User: The target is a STAS domain-containing protein from Magnetospirillum.

Target sequence: MGQTLDYKFDGDSIHLSGDLVFDAHPQWRQMLRQMPAPRPNSRIRLDMTGLRQLDAAGLGLLLITHDTLKAQGASLTVTAPQGQVRRVLEVSGFAAMVEIES

Starting minibinder: DILRFYLDFRDNKDVSEKELFKFFKLLKKELKKLKKKNEGNEEIKELVKMVLDDMEKAFKRAKKYDEDDRITKLKDLVHDFFMVILRIIKKSN

Predicted structure:
């Protein structure tokens, strides 16, 4: 049984691994349900060190999540996107919408 | 046009598979228009190609699910792809 996406909470950081693609929707929804309600002016950090792939559906999920957090007064930060994942974030302009850390 | 369709989709609890396929066709039509409008923009061309390729893969895989699972997957995909297309529209303007 292969999971597309895994996540692990670490304070305000979420460590992602695997593929953030169309099959990852159930795991992503579960992650969001398990997330503590974001406090205003807080930053949620998505650590993408272990993320191997990002497709259009996954980018859609990131955009939806960014909008939801922003409406709650919180912000999204992305850490260490690699290779193809970094390229998609750059080309889409998502890198300009959030802080990207190394 | 595409926004009105999305809002009806978002608010409609009983969306049929037929309506979801119709919406997918509208999303593909919008992407082809964006490609033509932005022939000189390599980033938009790359995004459009990625979304079109992923939509084709997603449709093929969705056909292999049972009807209830298929409707759920299609609803998720429509929402995701719509958001990406909105992002492309904003980059185009």
């Amino acid at each position: 049984m292969g999971q597309t996406l895994d996540y692990k909470f670490d304070g305000d950081s979420i460590h992602l691994s695997g593929d953030l693609v169309f099959d990852a929707h159930p795991q992503w929804r579960q992650m969001l349900r398990q997330m503590p309600a974001p406090r205003p002016n807080s930053r949620i950090r998505l650590d993408m060190t272990g993320l191997r792939q990002l497709d259009a559906a996954g980018l859609g999920l990131l955009l939806i999540t960014h909008d939801t957090l922003k409406a709650q007064g919180a912000s999204l930060t992305v850490t260490a996107p690699q290779g193809q994942v970094r390229r998609v974030l750059e080309v889409s302009g998502f890198a300009a919408m959030v802080e990207i850390e190394s | 046009d595409i926004l009105r369709f999305y809002l009806d989709f978002r608010d409609n609890k009983d969306v049929s598979e037929k309506e979801l396929f119709k919406f997918f066709k509208l999303l593909k039509k919008e992407l082809k228009k964006l490609k033509k409008k932005n022939e000189g923009n390599e980033e938009i061309k790359e995004l459009v190609k990625m979304v079109l390729d992923d939509m084709e893969k997603a449709f093929k895989r969705a056909k292999k699910y049972d009807e209830d699972d298929r409707i759920t997957k299609l609803k998720d995909l429509v929402h995701d792809f719509f958001m990406v297309i909105l992002r492309i529209i904003k980059k185009s303007n």

Model: All structures and binding outcomes here are computed, not measured.

User: What does M50G do in the binder's third helix?

Model: M50 rests against target A56 and V88. The variant scores far below the starting design, which remains the reference. No reliable complex emerges, probably because glycine removes hydrophobic contact and loosens the helix.

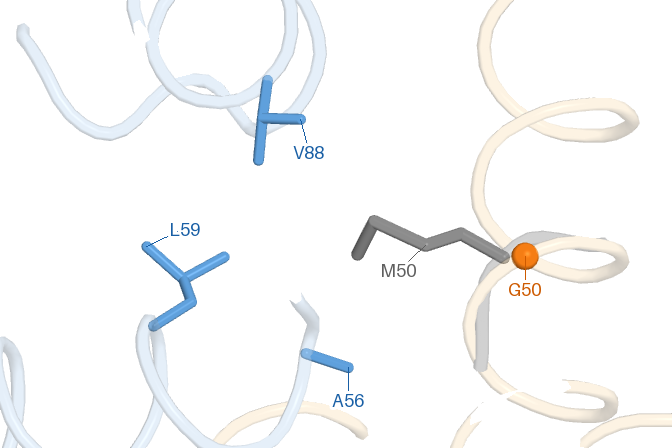
M50G beside target A56, L59 and V88, with the old side chain gray, the new one orange and target residues blue. Dashes in these pictures mark polar contacts in a single prediction; the text counts only contacts that most of the models share.

User: And V84I, in the fourth helix?

Model: V84 touches target L59. Predicted affinity is much lower with isoleucine, so valine stays. The model cannot place this binder with confidence, which suggests too little room for even one more carbon.

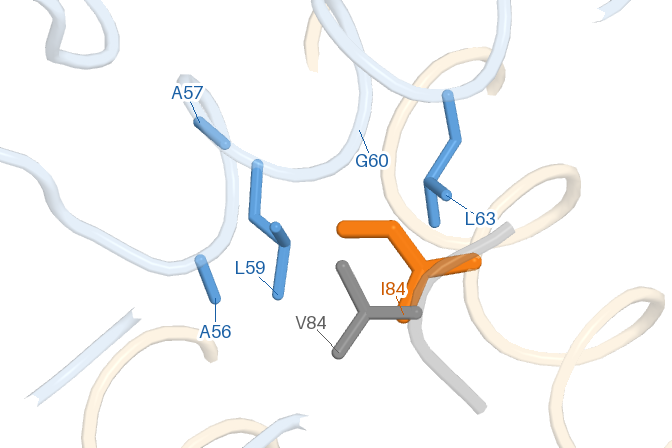
V84I with target A56, A57, L59, G60 and L63.

User: What about R61F?

Model: Binder R61 lies against target F22 and forms a salt bridge with D23. The variant scores level with the reference and is set aside. Phenylalanine touches both target residues, so added surface contact may offset the lost charge pair.

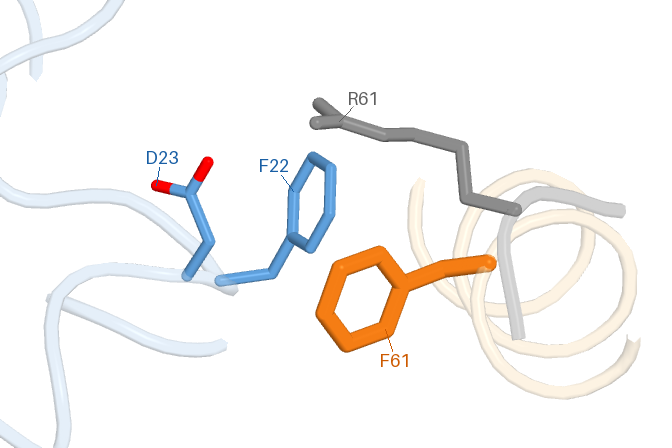
R61F next to target F22 and D23.

User: How does Y65L fare?

Model: Y65, in a binder loop, only grazes target D23. The substitution is expected to help, and this variant becomes the reference. Leucine makes no lasting target contact, while binder K73 gains a hydrogen bond to the backbone of target F22 and binder L77 loses touch with that residue. Any benefit is probably indirect, perhaps from the loop settling differently.

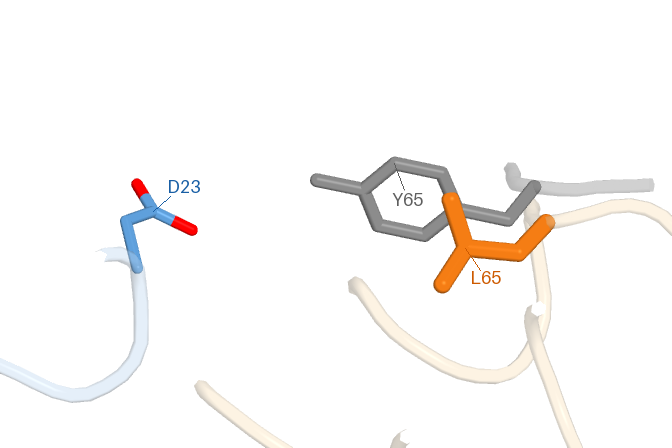
Y65L near target D23.

User: What happens with D76Q?

Model: D76, in the binder's fourth helix, touches target H25 and pairs with the charge of R29. This variant falls far below the reference and is dropped. Glutamine still meets H25 but loses the salt bridge. Elsewhere, binder R87 gains a hydrogen bond to the backbone of target G93, and binder L47 leaves target V91. The missing negative charge is the likeliest cause.

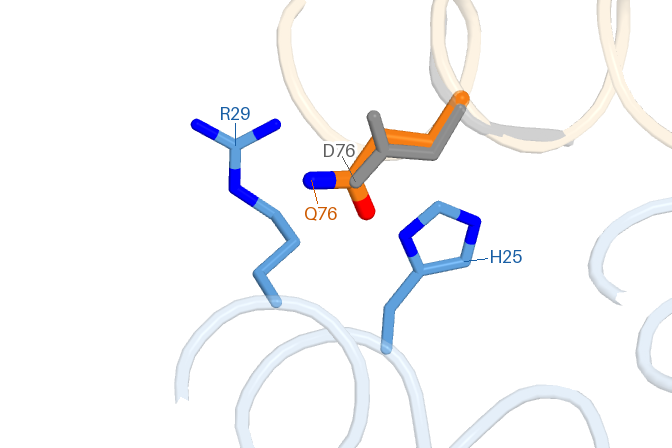
D76Q facing target H25 and R29.

User: And V51A, A58I and M83A together?

Model: In the third helix, V51 touches target A56 and A58 touches target F22. In the fourth, M83 meets target L63 and I64. Predicted affinity is higher, so all three join Y65L in the new reference.

Binder A51 now just brushes A56, while I58 and A83 keep their positions' partners. Binder D76 gains contact with target F22, R61 loses it, and K73 loses its hydrogen bond there. Binder H79 eases away from target I64. Isoleucine may cover the F22 ring better while the alanines relieve crowding, but this variant cannot separate their effects.

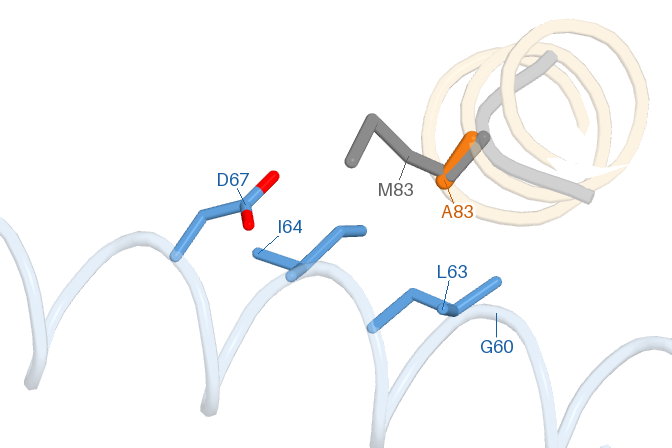
M83A among target G60, L63, I64 and D67.

User: What about E43N, D76E and R87W in the binder?

Model: E43 touches target V91, and D76 meets target F22, H25 and R29. Binder R87 lies against target L63 and M97 and hydrogen-bonds to the backbone of S92. Predicted affinity is essentially unchanged, and the reference stands.

Each replacement keeps those contacts, including the salt bridge to target R29, which fits a need for negative charge at binder position 76. Binder H79 regains target I64, but binder A83, V84 and K91 lose their links to target L63, L59 and V91, respectively. Gains and losses may cancel.

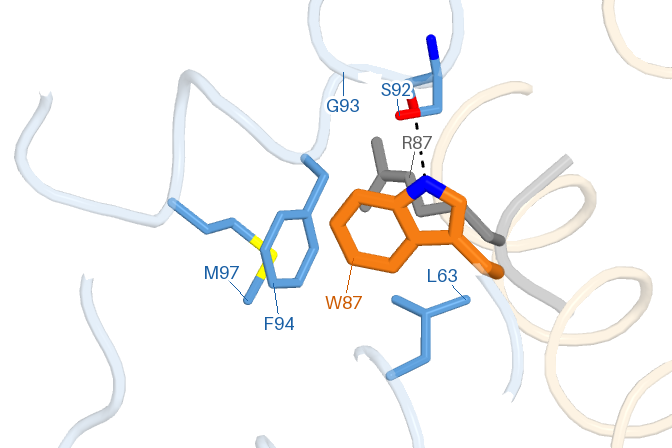
Binder R87W with target L63, S92, G93, F94 and M97.

User: How does D80R do?

Model: D80, in the binder's fourth helix, hydrogen-bonds to target H25 and touches A57. The substitution is expected to hurt badly and is not kept. Arginine reaches further, to target G60, L61 and I64, but gives up the hydrogen bond. Among other shifts, binder D76 now bonds to H25 and loses its salt bridge with target R29. A long, positive side chain probably disrupts this polar cluster, despite touching more of the target.

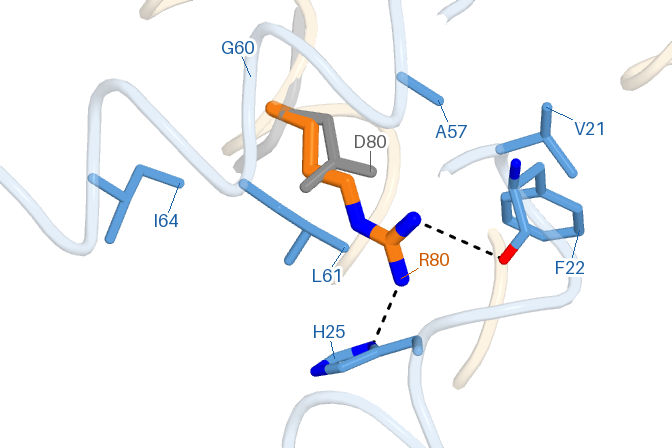
D80R amid target V21, F22, H25, A57, G60, L61 and I64.

User: What of D54E, I58M and F81R?

Model: Binder D54 sits against target D55, despite their like charges, and hydrogen-bonds to the backbone of A56. I58 touches target F22, and F81 covers target A56 and A57. The variant scores far below the reference, which is retained, and has no dependable bound structure. Burying arginine against two alanines could be costly, as could lengthening the hydrogen-bonding side chain, but neither change is isolated.

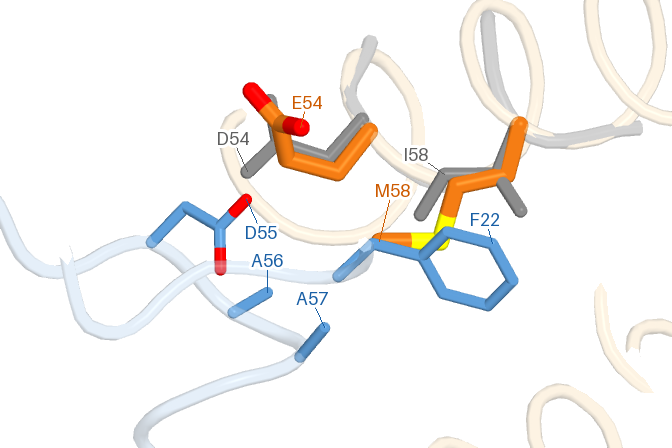
D54E and I58M near target F22, D55, A56 and A57.

User: And I58T alone?

Model: Binder I58 leans on the ring of target F22. With threonine, predicted affinity is lower, so isoleucine stays. The contact persists, but a smaller, more polar side chain probably suits the aromatic surface less well.

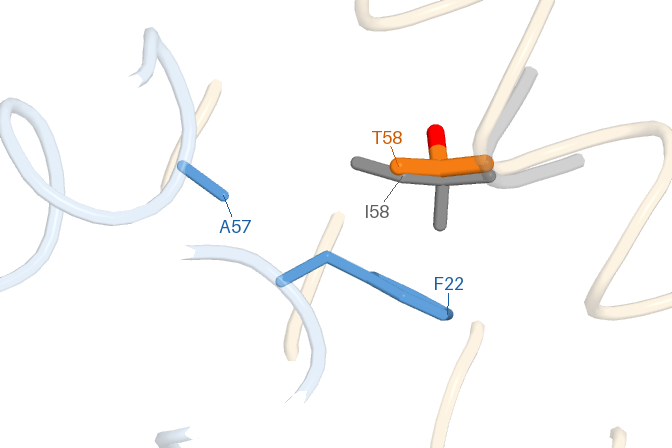
I58T beside target F22 and A57.

User: What do F5L, D54G and H79E do together?

Model: F5, in the binder's first helix, has no stable target contact. D54 bonds to the backbone of target A56, and H79 skims target I64. The combination is expected to hurt greatly and is discarded. Its placement on the target is uncertain. Glycine would remove the side-chain hydrogen bond and weaken the helix, while F5L might disturb the binder's fold.

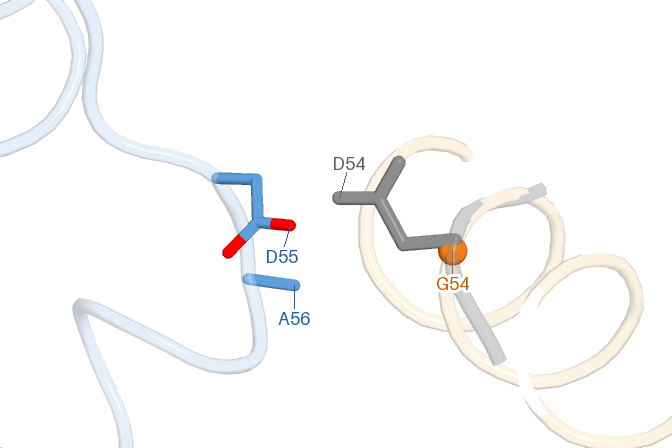
D54G near target D55 and A56, with the variant laid onto the earlier design's pose.

User: What does H79E do by itself?

Model: Binder H79 has only that faint contact with target I64. The variant scores about the same as the reference and is not adopted. Glutamate is just as peripheral, so the previous loss more likely involves D54G, F5L or both.

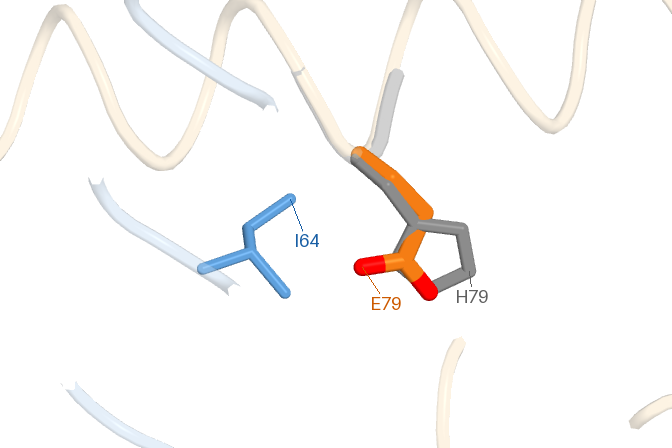
H79E near target I64.

User: How about E46Y?

Model: E46, in the binder's third helix, forms a salt bridge with target R87 and touches V91. The substitution is expected to make little difference, and glutamate stays. Tyrosine keeps the V91 contact without the salt bridge, so that charge pair appears dispensable, or the ring compensates for it.

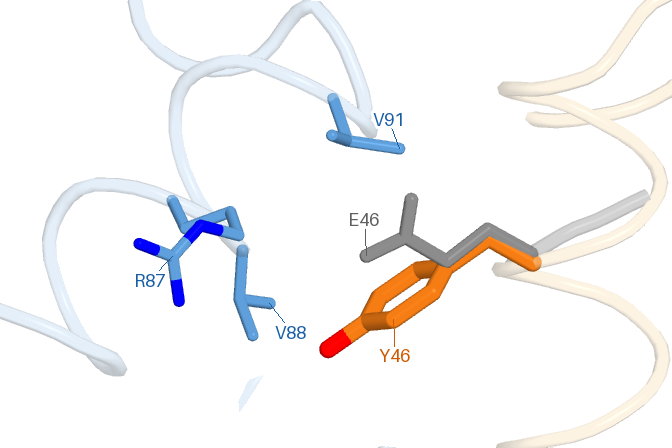
E46Y with target R87, V88 and V91.

User: And E43D?

Model: Binder E43 rests on target V91. Predicted affinity holds steady, leaving the reference in place. Aspartate keeps the contact, as asparagine does, so side-chain length seems to matter little here.

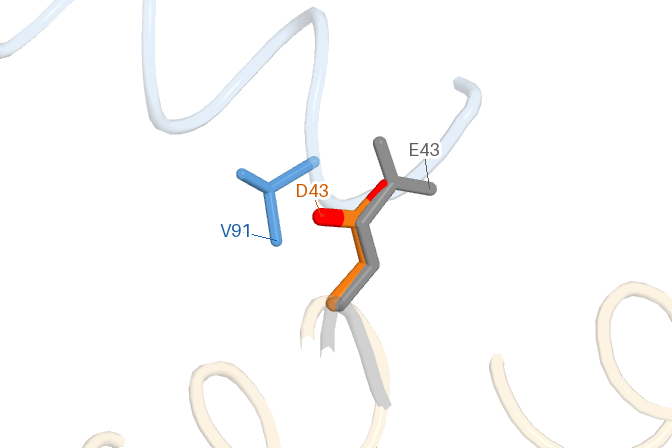
E43D next to target V91.

User: What happens with E43K, R61S and K73E?

Model: In the reference, E43 meets target V91, R61 pairs with target D23, and K73 touches target F22. Predicted affinity is far lower, and none is carried forward. No trustworthy complex is available to explain it. The charge reversals might repel target R87 and D23, and serine lacks the bulk that may let phenylalanine replace binder R61, but the cause is unresolved.

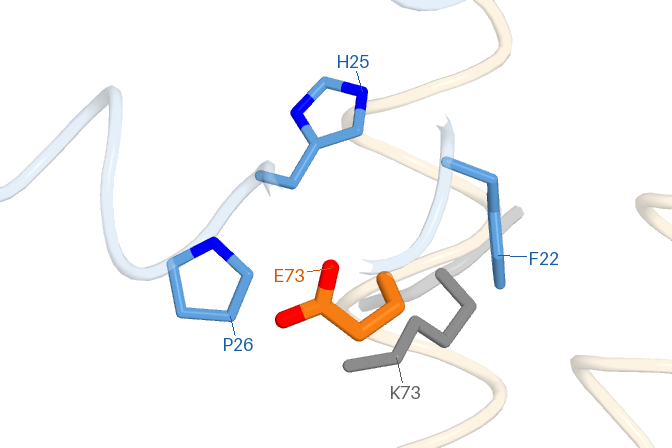
K73E near target F22, H25 and P26.

User: And binder substitutions E43V, K73Y and R87D?

Model: E43 and K73 touch target V91 and F22, respectively, while binder R87 spans target L63, M97 and the S92 backbone. This variant lands far below the reference and is dropped. Its binding mode is unclear. A short, negative aspartate plausibly cannot reach across that greasy patch as arginine and tryptophan do, though the other substitutions may contribute.

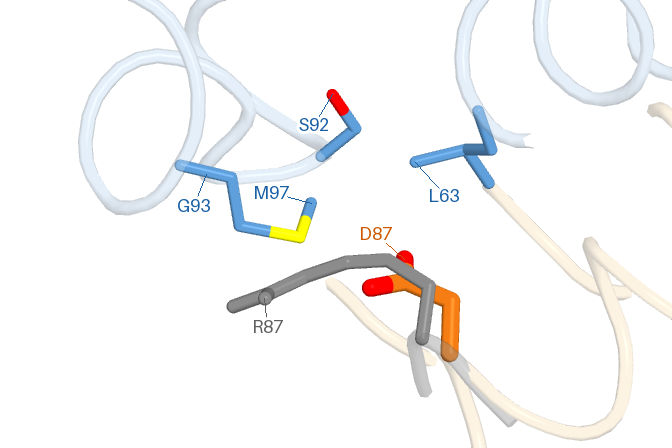
Binder R87D with target L63, S92, G93 and M97.

User: Which design is best overall, and what does this target want?

Model: The best design carries V51A, A58I, Y65L and M83A. It scores far above the start, with a confidently predicted interface.

Final sequence: DILRFYLDFRDNKDVSEKELFKFFKLLKKELKKLKKKNEGNEEIKELVKMALDDMEKIFKRAKKLDEDDRITKLKDLVHDFFAVILRIIKKSN

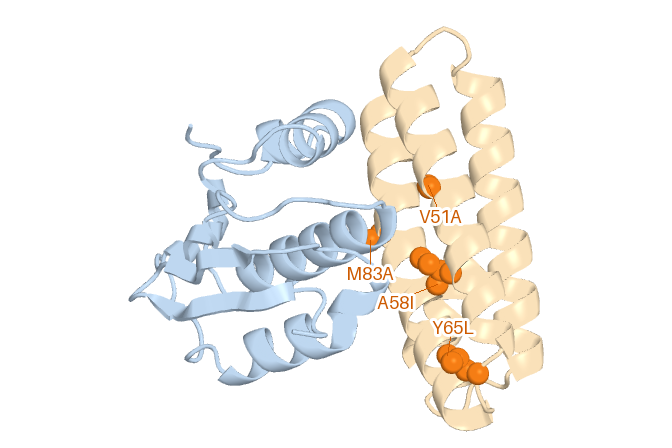
The final complex, with the target pale blue, the binder pale orange and side chains that differ from the start as orange spheres.

The predictions favor a snug hydrophobic center on the binder's third and fourth helices: methionine at 50 against target A56 and V88, valine at 84 against L59, and isoleucine at 58 against F22. Alanines fit at binder positions 51 and 83. Around this center, they favor an acid at 76 for target R29 and aspartate at 80 for H25. Evidence from combined substitutions also suggests keeping binder D54 for the target A56 backbone, F81 over A56 and A57, and a large residue at 87 over L63 and M97.

Binder positions 43, 46, 61 and 79 tolerate some change, and loop position 65 does better with leucine than tyrosine. The predictions argue against glycine at 50, extra bulk at 84, a polar threonine at 58, a neutral side chain at 76 and arginine at 80.